The helix-turn-helix transcriptional regulator from Campylobacterales posed an awkward chemical problem. The site spanned helices and loops rich in charged and polar side chains, with only scattered hydrophobic ones, so an antibody covering it had to replace the hydrogen bonds that the polar groups made with water.

The target sequence was: MNLSLIVGCKNHMKNLTPDELYKIIGQNVAKYRKEKGLSQLDLSLAMGYKSVSVVSGAEIYYNGKHFNLEHLLKISQILNIEISEFLKP

The starting antibody Fv was: VH: EVQLVQSGAEVKKPGESLKISCKGSGYTFTDYSIGWVRQMPGKGLEWMGMIDLEDSKTYYSEKFKVQVTISADKSISTAYLQWSSLKASDTAMYYCAREAEKHGYAYGYWGQGTLVTVSS VL: DIVMTQTPLSLSVTPGQPASISCRSSQSHVGPYAMPILHWYLQKPGQSPQLLIYEEKFRASGVPDRFSGSGSGTDFTLKISRVEAEDVGVYYCMQLVEFIYTFGQGTKVEIK

A model of the two together, with the target as the first chain:
């Protein structure tokens, strides 16, 4: 029995590379951050940093920079967005 | 304070080479990208290209990529825009600009402009 | 390269009245992970350009709150709620996609 056909369930991550996933996460953080009216600096300060560099680099996957799980937990709490939303394509 | 100071006005003839400069001060030069913007007399702004000084990669508008060379000398915090053979149509004001925030990609700081006049 | 189309190209405004400038991107196909970003600039007469709005809607430092930006996808708008004499100049949108920037043609704003 193929469960993916029964409920319309599918693994949206099945064919993603880690690089592609980190790009999706960065895009989602930027999207929700803007929806909440926060600049990159606003989010960085709320996360306890002194500059934009962690947020700005990770949002665009600059030279492999990305958000880790600890970052995403903090961002989820700051933005009031479920952590799973950052993973959706 | 962040400043971008450009080299002085140039008067050139068609076929001559030219290299104009943009010196950054008041910040860590290698943390930011520098872009170049052309403004022909009475016309709008045109993005020409940029150099990312963290990794030394250059990016060009399709229109300009075979016409100019963008480079930098990190030891003196200076970016360059260079022609091997000027044309009369290169007569314009040329601005350099630095992004406002690292990887924010909006140009928040601008040089004063370098007027280049190319005529016979 | 994308083409950014601004409308109107020229705008003559009575002081104290609102103004609205539109910017449309020709970009209908971006790569699957591209993130287009749009900024607004003002060039006052005889001056270098200055950043006005970044990331579609955030005002740059020192920009009065009568300036607002909105839009997403291919359609963006800059609004000035009450035009003042100091607001004269040429307004440009600029879109960034994968490290390539493109300016719109500019919108000249004058006081009548």
């Amino acid at each position: 029995m193929n469960l993916s056909l029964i409920v319309g369930c599918k693994n949206h991550m099945k064919n993603l590379t880690p690089d592609e996933l980190y790009k999706i996460i960065g895009q989602n953080v930027a999207k929700y951050r803007k929806e909440k009216g926060l600049s990159q600096l606003d989010l960085s300060l709320a996360m306890g940093y002194k500059s934009v560099s962690v947020v700005s680099g990770a949002e665009i996957y600059y030279n492999g920079k990305h958000f880790n799980l600890e970052h995403l937990l903090k961002i989820s709490q700051i933005l009031n967005i479920e952590i799973s939303e950052f993973l959706k394509p | 304070e962040v400043q971008l100071v450009q080299s002085g006005a140039e008067v050139k003839k068609p076929g001559e080479s030219l290299k104009i400069s943009c010196k950054g001060s008041g910040y860590t030069f290698t943390d930011y990208s520098i872009g170049w913007v052309r403004q022909m007399p009475g016309k709008g702004l045109e993005w020409m290209g940029m150099i990312d000084l963290e990794d030394s990669k250059t990016y060009y508008s399709e229109k300009f990529k075979v016409q100019v060379t963008i480079s930098a000398d990190k030891s003196i915090s200076t970016a360059y825009l260079q022609w091997s053979s000027l044309k009369a149509s290169d007569t314009a004001m040329y601005y350099c600009a630095r992004e406002a925030e690292k990887h924010g990609y909006a140009y928040g700081y601008w040089g004063q402009g370098t007027l280049v006049t190319v005529s016979s | 390269d994308i083409v950014m189309t601004q409308t109107p190209l020229s705008l003559s405004v009575t002081p104290g009245q609102p103004a609205s400038i539109s910017c449309r991107s020709s970009q209908s196909h971006v790569g699957p992970y591209a993130m287009p970003i749009l900024h607004w600039y003002l060039q006052k007469p005889g001056q270098s350009p200055q950043l006005l709005i970044y990331e579609e809607k955030f005002r740059a430092s020192g920009v009065p709150d009568r300036f607002s930006g909105s839009g997403s996808g291919t359609d963006f708008t800059l609004k000035i709620s009450r035009v003042e004499a100091e607001d004269v100049g040429v307004y440009y949108c600029m879109q960034l996609v994968e490290f390539i920037y493109t300016f719109g043609q500019g919108t000249k704003v004058e006081i009548k």

All structures and verdicts on binding came from computation, with no experiment behind them. Numbering ran sequentially along each chain, with antibody residues marked heavy or light. Each design was built on the best so far, the template.

The first design combined heavy E54L, light Y33T and light M35F, and was predicted to be neutral. Heavy L54 lost the glutamate's hydrogen bond and packing with target Y62. Light T33 still lay against target E20 and K23 but gave up I24 and Q27, while light F35 covered target Q27 and A30 as methionine had. New contacts, including heavy Y59 with target Y62 and N63, may have compensated. The starting Fv remained the template.

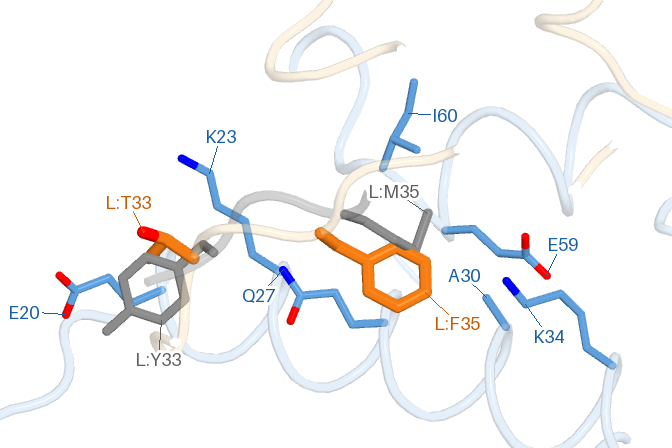
Light M35F and Y33T are shown near target E20, K23, Q27 and A30, with old side chains gray, new ones orange and target residues blue. The close-ups each come from a single predicted structure, whose polar contacts are dashed; a bond that most other predictions lack is treated as absent in the text.

Heavy D52F with light E56W was predicted to be strongly deleterious. The antibody could not be placed reliably, leaving only the old contacts as a guide: heavy D52 had hydrogen-bonded to target Y62, and light E56 had formed a salt bridge with target K34. Aromatic bulk or the lost charge pair could have been responsible.

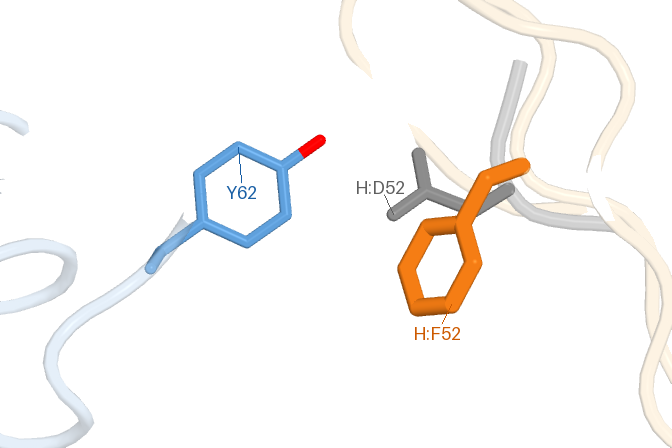
Heavy D52F is overlaid on the template's pose beside target Y62.

The swaps heavy T28D, H103S and Y105T were together predicted to be beneficial. Heavy 28 had no stable contact before or after. Heavy H103 had rested on target S56 and Y62, whereas serine only grazed Q40 and V52, and heavy T105 kept little of the tyrosine's packing on target I60. Elsewhere, heavy K57 and Y59 hydrogen-bonded to target N63, heavy Y59 met target Y62, and heavy K102 no longer sat near the like-charged target K65. The gain plausibly came from this resettling, though no single swap could be credited. This became the template.

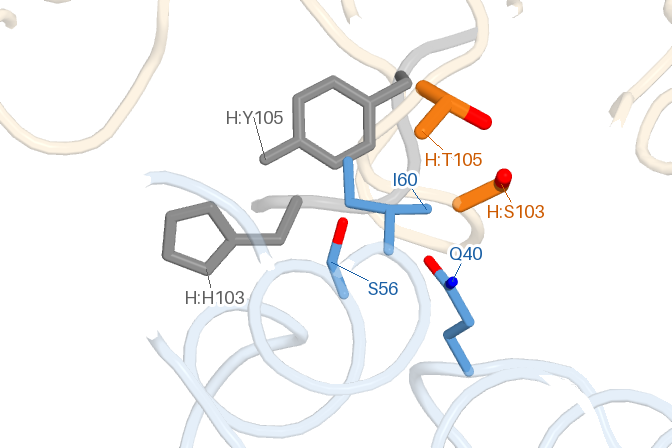
Heavy H103S and Y105T are shown near target Q40, S56 and I60, with the old binder overlaid on the new pose.

A design carrying heavy G104S, light I37Q and light L96G was predicted to be strongly deleterious, and gave no dependable complex. Heavy G104 had made a backbone hydrogen bond to target Q40, and the two light residues had only skimmed target I60. Such modest contacts hardly explained the loss, so these residues may have mattered for loop shape.

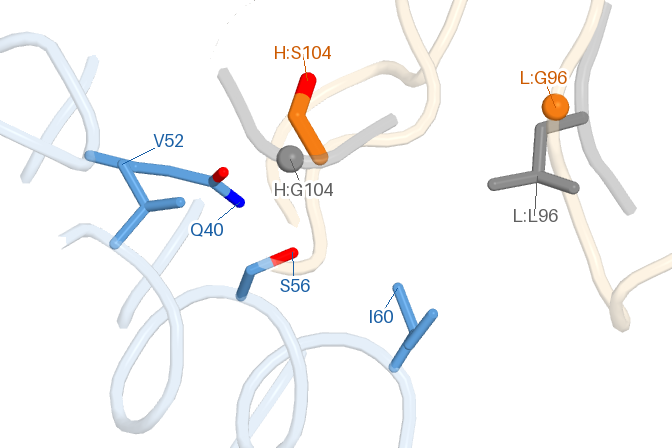
Heavy G104S and light L96G are overlaid on the template's pose near target Q40, V52, S56 and I60.

Pairing heavy K102Q with heavy T105Y was predicted to be beneficial. Heavy Q102 kept the backbone hydrogen bonds to target Q40 and L41. Where threonine had only brushed the surface, the restored heavy Y105 packed against target Q40, S56 and I60 and hydrogen-bonded to Q40, E59 and the S56 backbone. A ring tipped with a hydroxyl seemed well suited to this partly polar patch, although removing the lysine's charge may also have helped. Both swaps were carried forward.

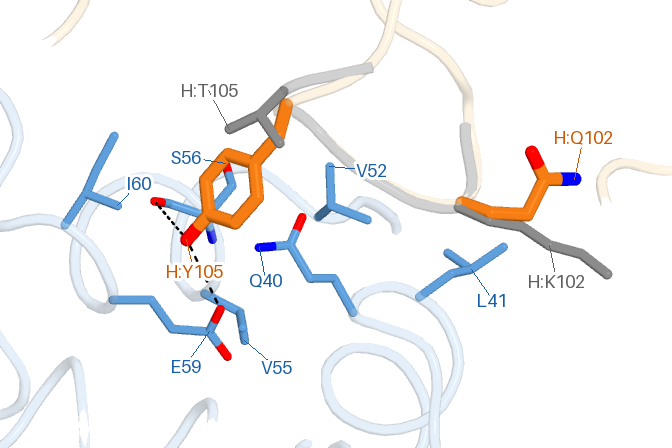
Heavy T105Y and K102Q are shown with target Q40, L41, S56, E59 and I60.

Next came heavy D52L and light F99M, jointly predicted to be beneficial. Heavy L52 lay against target Y62 without the aspartate's hydrogen bond, but heavy D55 now bonded to that tyrosine and packed against it. Light M99 also stayed on target Y62, giving up the phenylalanine's contact with I60. Aliphatic side chains may have suited the ring while a neighbour satisfied its hydroxyl. This design became the template.

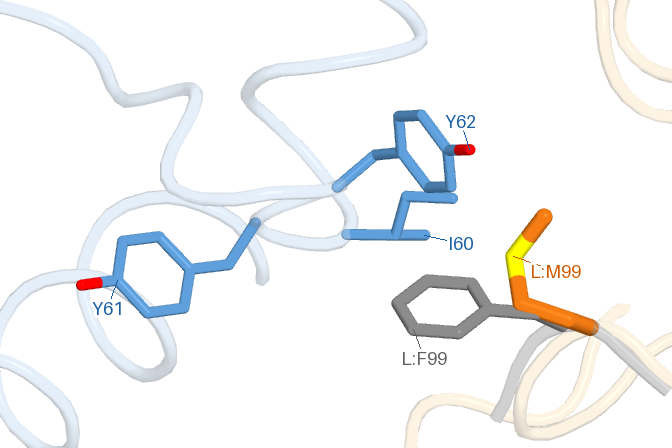
Light F99M is shown beside target I60, Y61 and Y62.

Heavy Y32F with light F58R was predicted to be strongly deleterious. Heavy 32 lost only a faint contact with target S51. Light F58 had covered target K34, G37 and L38, whereas arginine reached S39, bonded to the G37 backbone and formed a salt bridge with D42. Meanwhile light K57 came off target K34, and light Y54 off target S39. The new polar contacts apparently did not repay the lost packing.

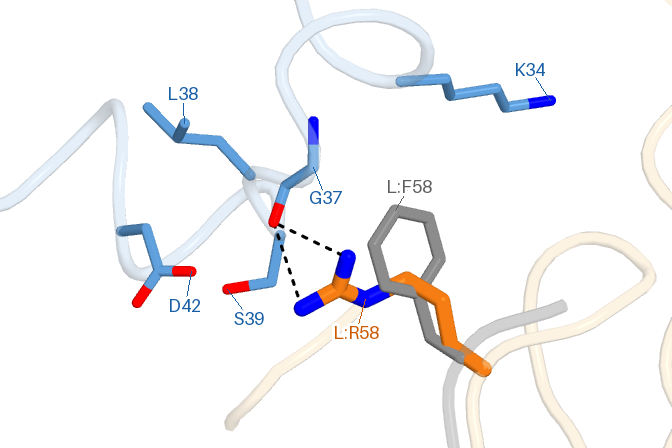
Light F58R is shown with target K34, G37, L38, S39 and D42.

For heavy S103N with Y105I, the predicted effect was strongly deleterious. Asparagine grazed target Q40 and V52 much as serine had. Isoleucine kept only the packing on target I60, losing all the tyrosine's contacts with Q40, S56 and E59, which made heavy 105 the likelier cause. Heavy Y59 also let go of target Y62.

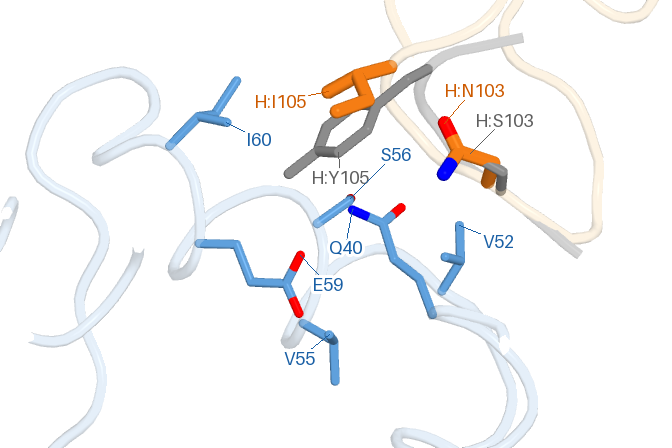
Heavy Y105I and S103N are shown near target Q40, V52, S56, E59 and I60.

Combining heavy Y32F, L52I and S103A was predicted to be deleterious. Little changed locally: heavy F32 lost its slight touch on target S51, heavy I52 still met target Y62, and heavy A103 still brushed target Q40 and V52. The cost may have been indirect, since the unchanged heavy Y105 lost its hydrogen bonds to target Q40 and E59.

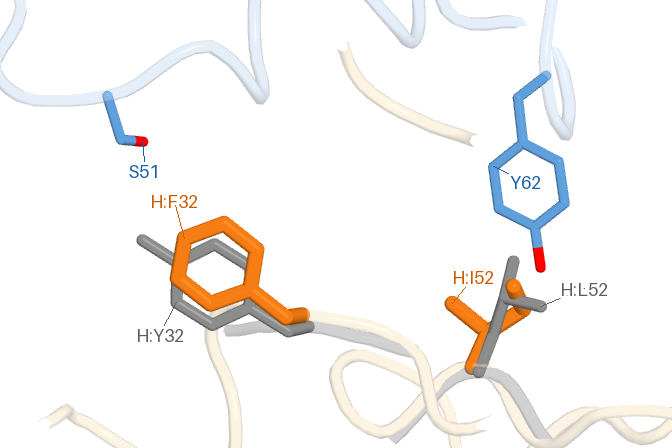
Heavy L52I and Y32F are shown with target S51 and Y62.

Heavy Y59I, Q102A and G104M were together predicted to be deleterious. Isoleucine abandoned the hydrogen bond and packing with target Y62, and alanine kept the backbone bond to target Q40 but not L41. Heavy M104 retained its backbone bond and added packing on target V52 and S56. That gain was probably outweighed by the looser hold around target Y62 and N63, where heavy K57 also lost its hydrogen bond.

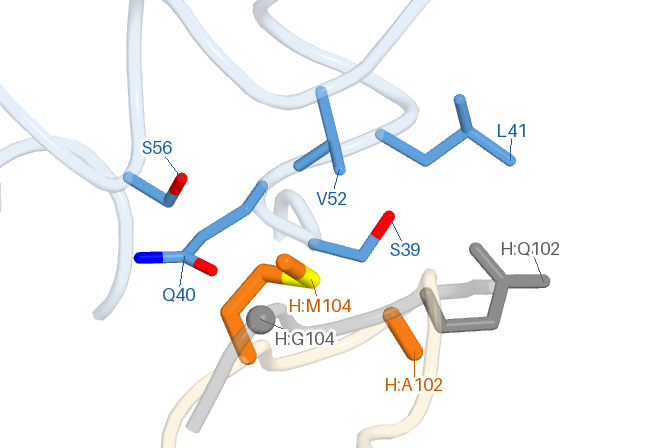
Heavy Q102A and G104M are shown near target Q40, L41, V52 and S56.

The design with heavy Y105F and light E56R was predicted to be strongly deleterious, and its placement was uncertain. Phenylalanine lacked the hydroxyl with which heavy Y105 could hydrogen-bond, and arginine put a positive charge where glutamate had paired with target K34. Either might have sufficed.

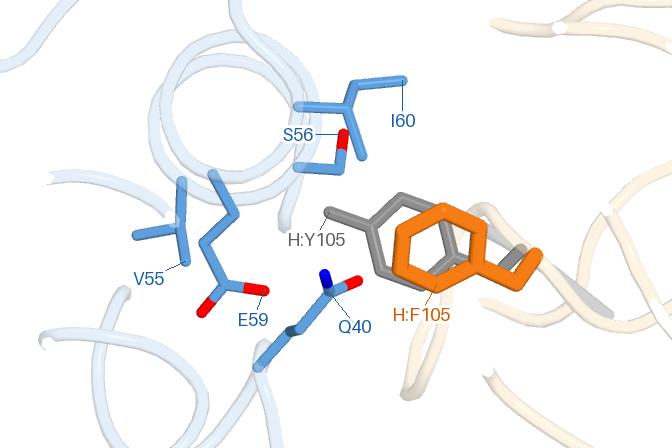
Heavy Y105F is overlaid on the template's pose near target Q40, S56, E59 and I60.

Light Y33E and E55P were predicted to be strongly deleterious as a pair, again without a trustworthy complex. Light Y33 had lain across target E20, K23 and I24. Threonine had been tolerated there in the first design, so losing the ring seemed an incomplete explanation. A negative charge near target E20 may have hurt, as may a proline that removed the salt bridge to target R33 and constrained the loop.

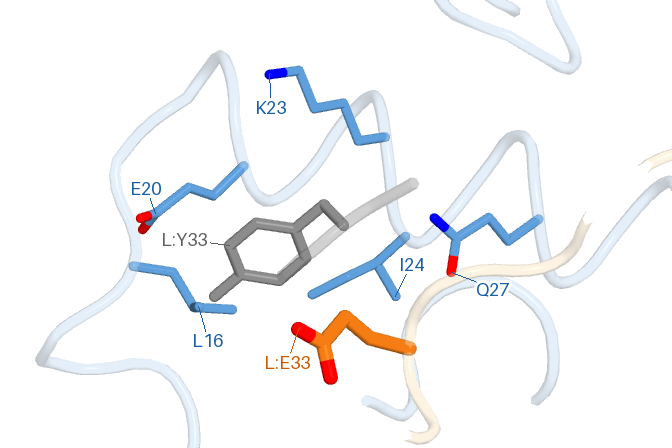
Light Y33E is overlaid on the template's pose near target E20, K23, I24 and Q27.

With heavy Y32V, heavy Y105H and light F58I, the predicted effect was strongly deleterious. Valine made no stable contact. Histidine held on to target S56 and I60 but missed Q40 and E59, perhaps for lack of reach. Light I58 merely grazed target L38, and light K57 again came off target K34, suggesting that the phenylalanine had helped to seat its neighbour.

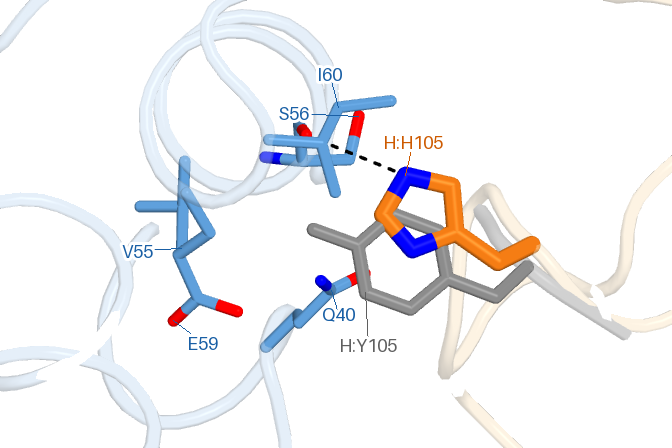
Heavy Y105H is shown with target Q40, S56, E59 and I60.

Heavy Q102N with G104K was predicted to be strongly deleterious. Both positions kept their backbone hydrogen bonds, and lysine added packing on target V52 and S56, so the contacts did not explain the result. Partial burial of a charge or strain from replacing glycine was possible.

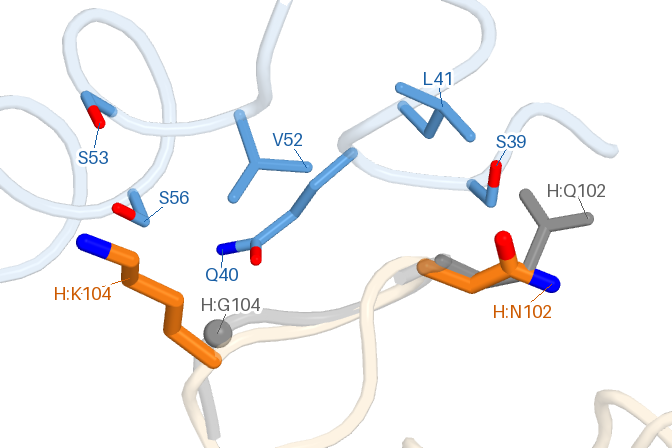
Heavy Q102N and G104K are shown near target Q40, L41, V52 and S56.

The swaps heavy D55N, heavy Y105L and light E55R were predicted to be strongly deleterious, and no reliable arrangement emerged. Asparagine might have preserved the hydrogen bond from heavy 55 to target Y62, but leucine could not replace the tyrosine's polar contacts. Arginine at light 55 would also have faced target R33, its former salt-bridge partner, with a like charge.

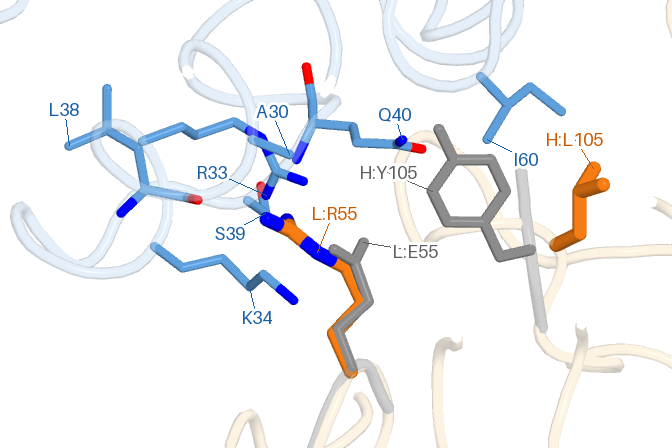
Heavy Y105L and light E55R are overlaid on the template's pose near target R33, K34, Q40 and I60.

The best design overall was the one that introduced heavy D52L and light F99M. It also carried heavy T28D, K102Q and H103S, with tyrosine back at heavy 105, and together these swaps were predicted to be strongly beneficial relative to the start.

Its sequence was: VH: EVQLVQSGAEVKKPGESLKISCKGSGYDFTDYSIGWVRQMPGKGLEWMGMILLEDSKTYYSEKFKVQVTISADKSISTAYLQWSSLKASDTAMYYCAREAEQSGYAYGYWGQGTLVTVSS VL: DIVMTQTPLSLSVTPGQPASISCRSSQSHVGPYAMPILHWYLQKPGQSPQLLIYEEKFRASGVPDRFSGSGSGTDFTLKISRVEAEDVGVYYCMQLVEMIYTFGQGTKVEIK

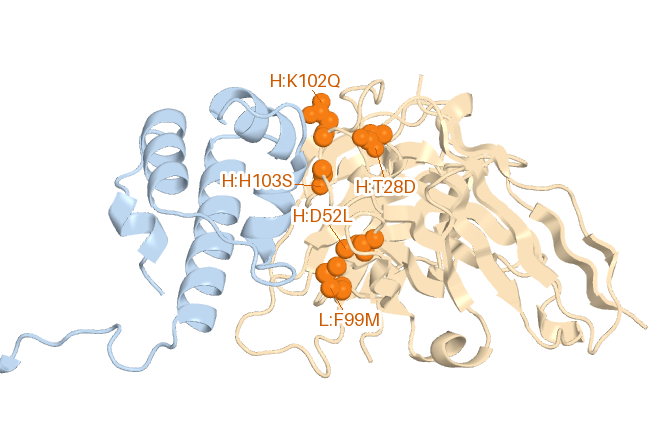
The whole final complex is shown with the target pale blue, the binder pale orange and the side chains that differ from the start as orange spheres.

The predictions favored a tyrosine at heavy 105, packing on target S56 and I60 while hydrogen-bonding to Q40 and E59. It could be spared while it touched only target I60, but once that network had formed, every design replacing it fared far worse, always alongside other swaps. Nearby, heavy Q102 and G104 held target Q40 and L41 through the backbone, and no design with a larger residue at heavy 104 matched its template. Around target Y62, the preferred arrangement combined aliphatic packing from heavy L52 and light M99 with hydrogen bonds from heavy D55 and Y59.

On the light chain, the predictions favored glutamates at 55 and 56 opposite target R33 and K34, and a phenylalanine at 58 over target K34, G37 and L38. Light 33 and 35 appeared to accept some uncharged alternatives. With the caution that every swap came in combination, the changes to avoid were removing or reversing those two negative charges, filling heavy 104, and giving up the ring at light 58 or the hydroxyl-bearing ring at heavy 105.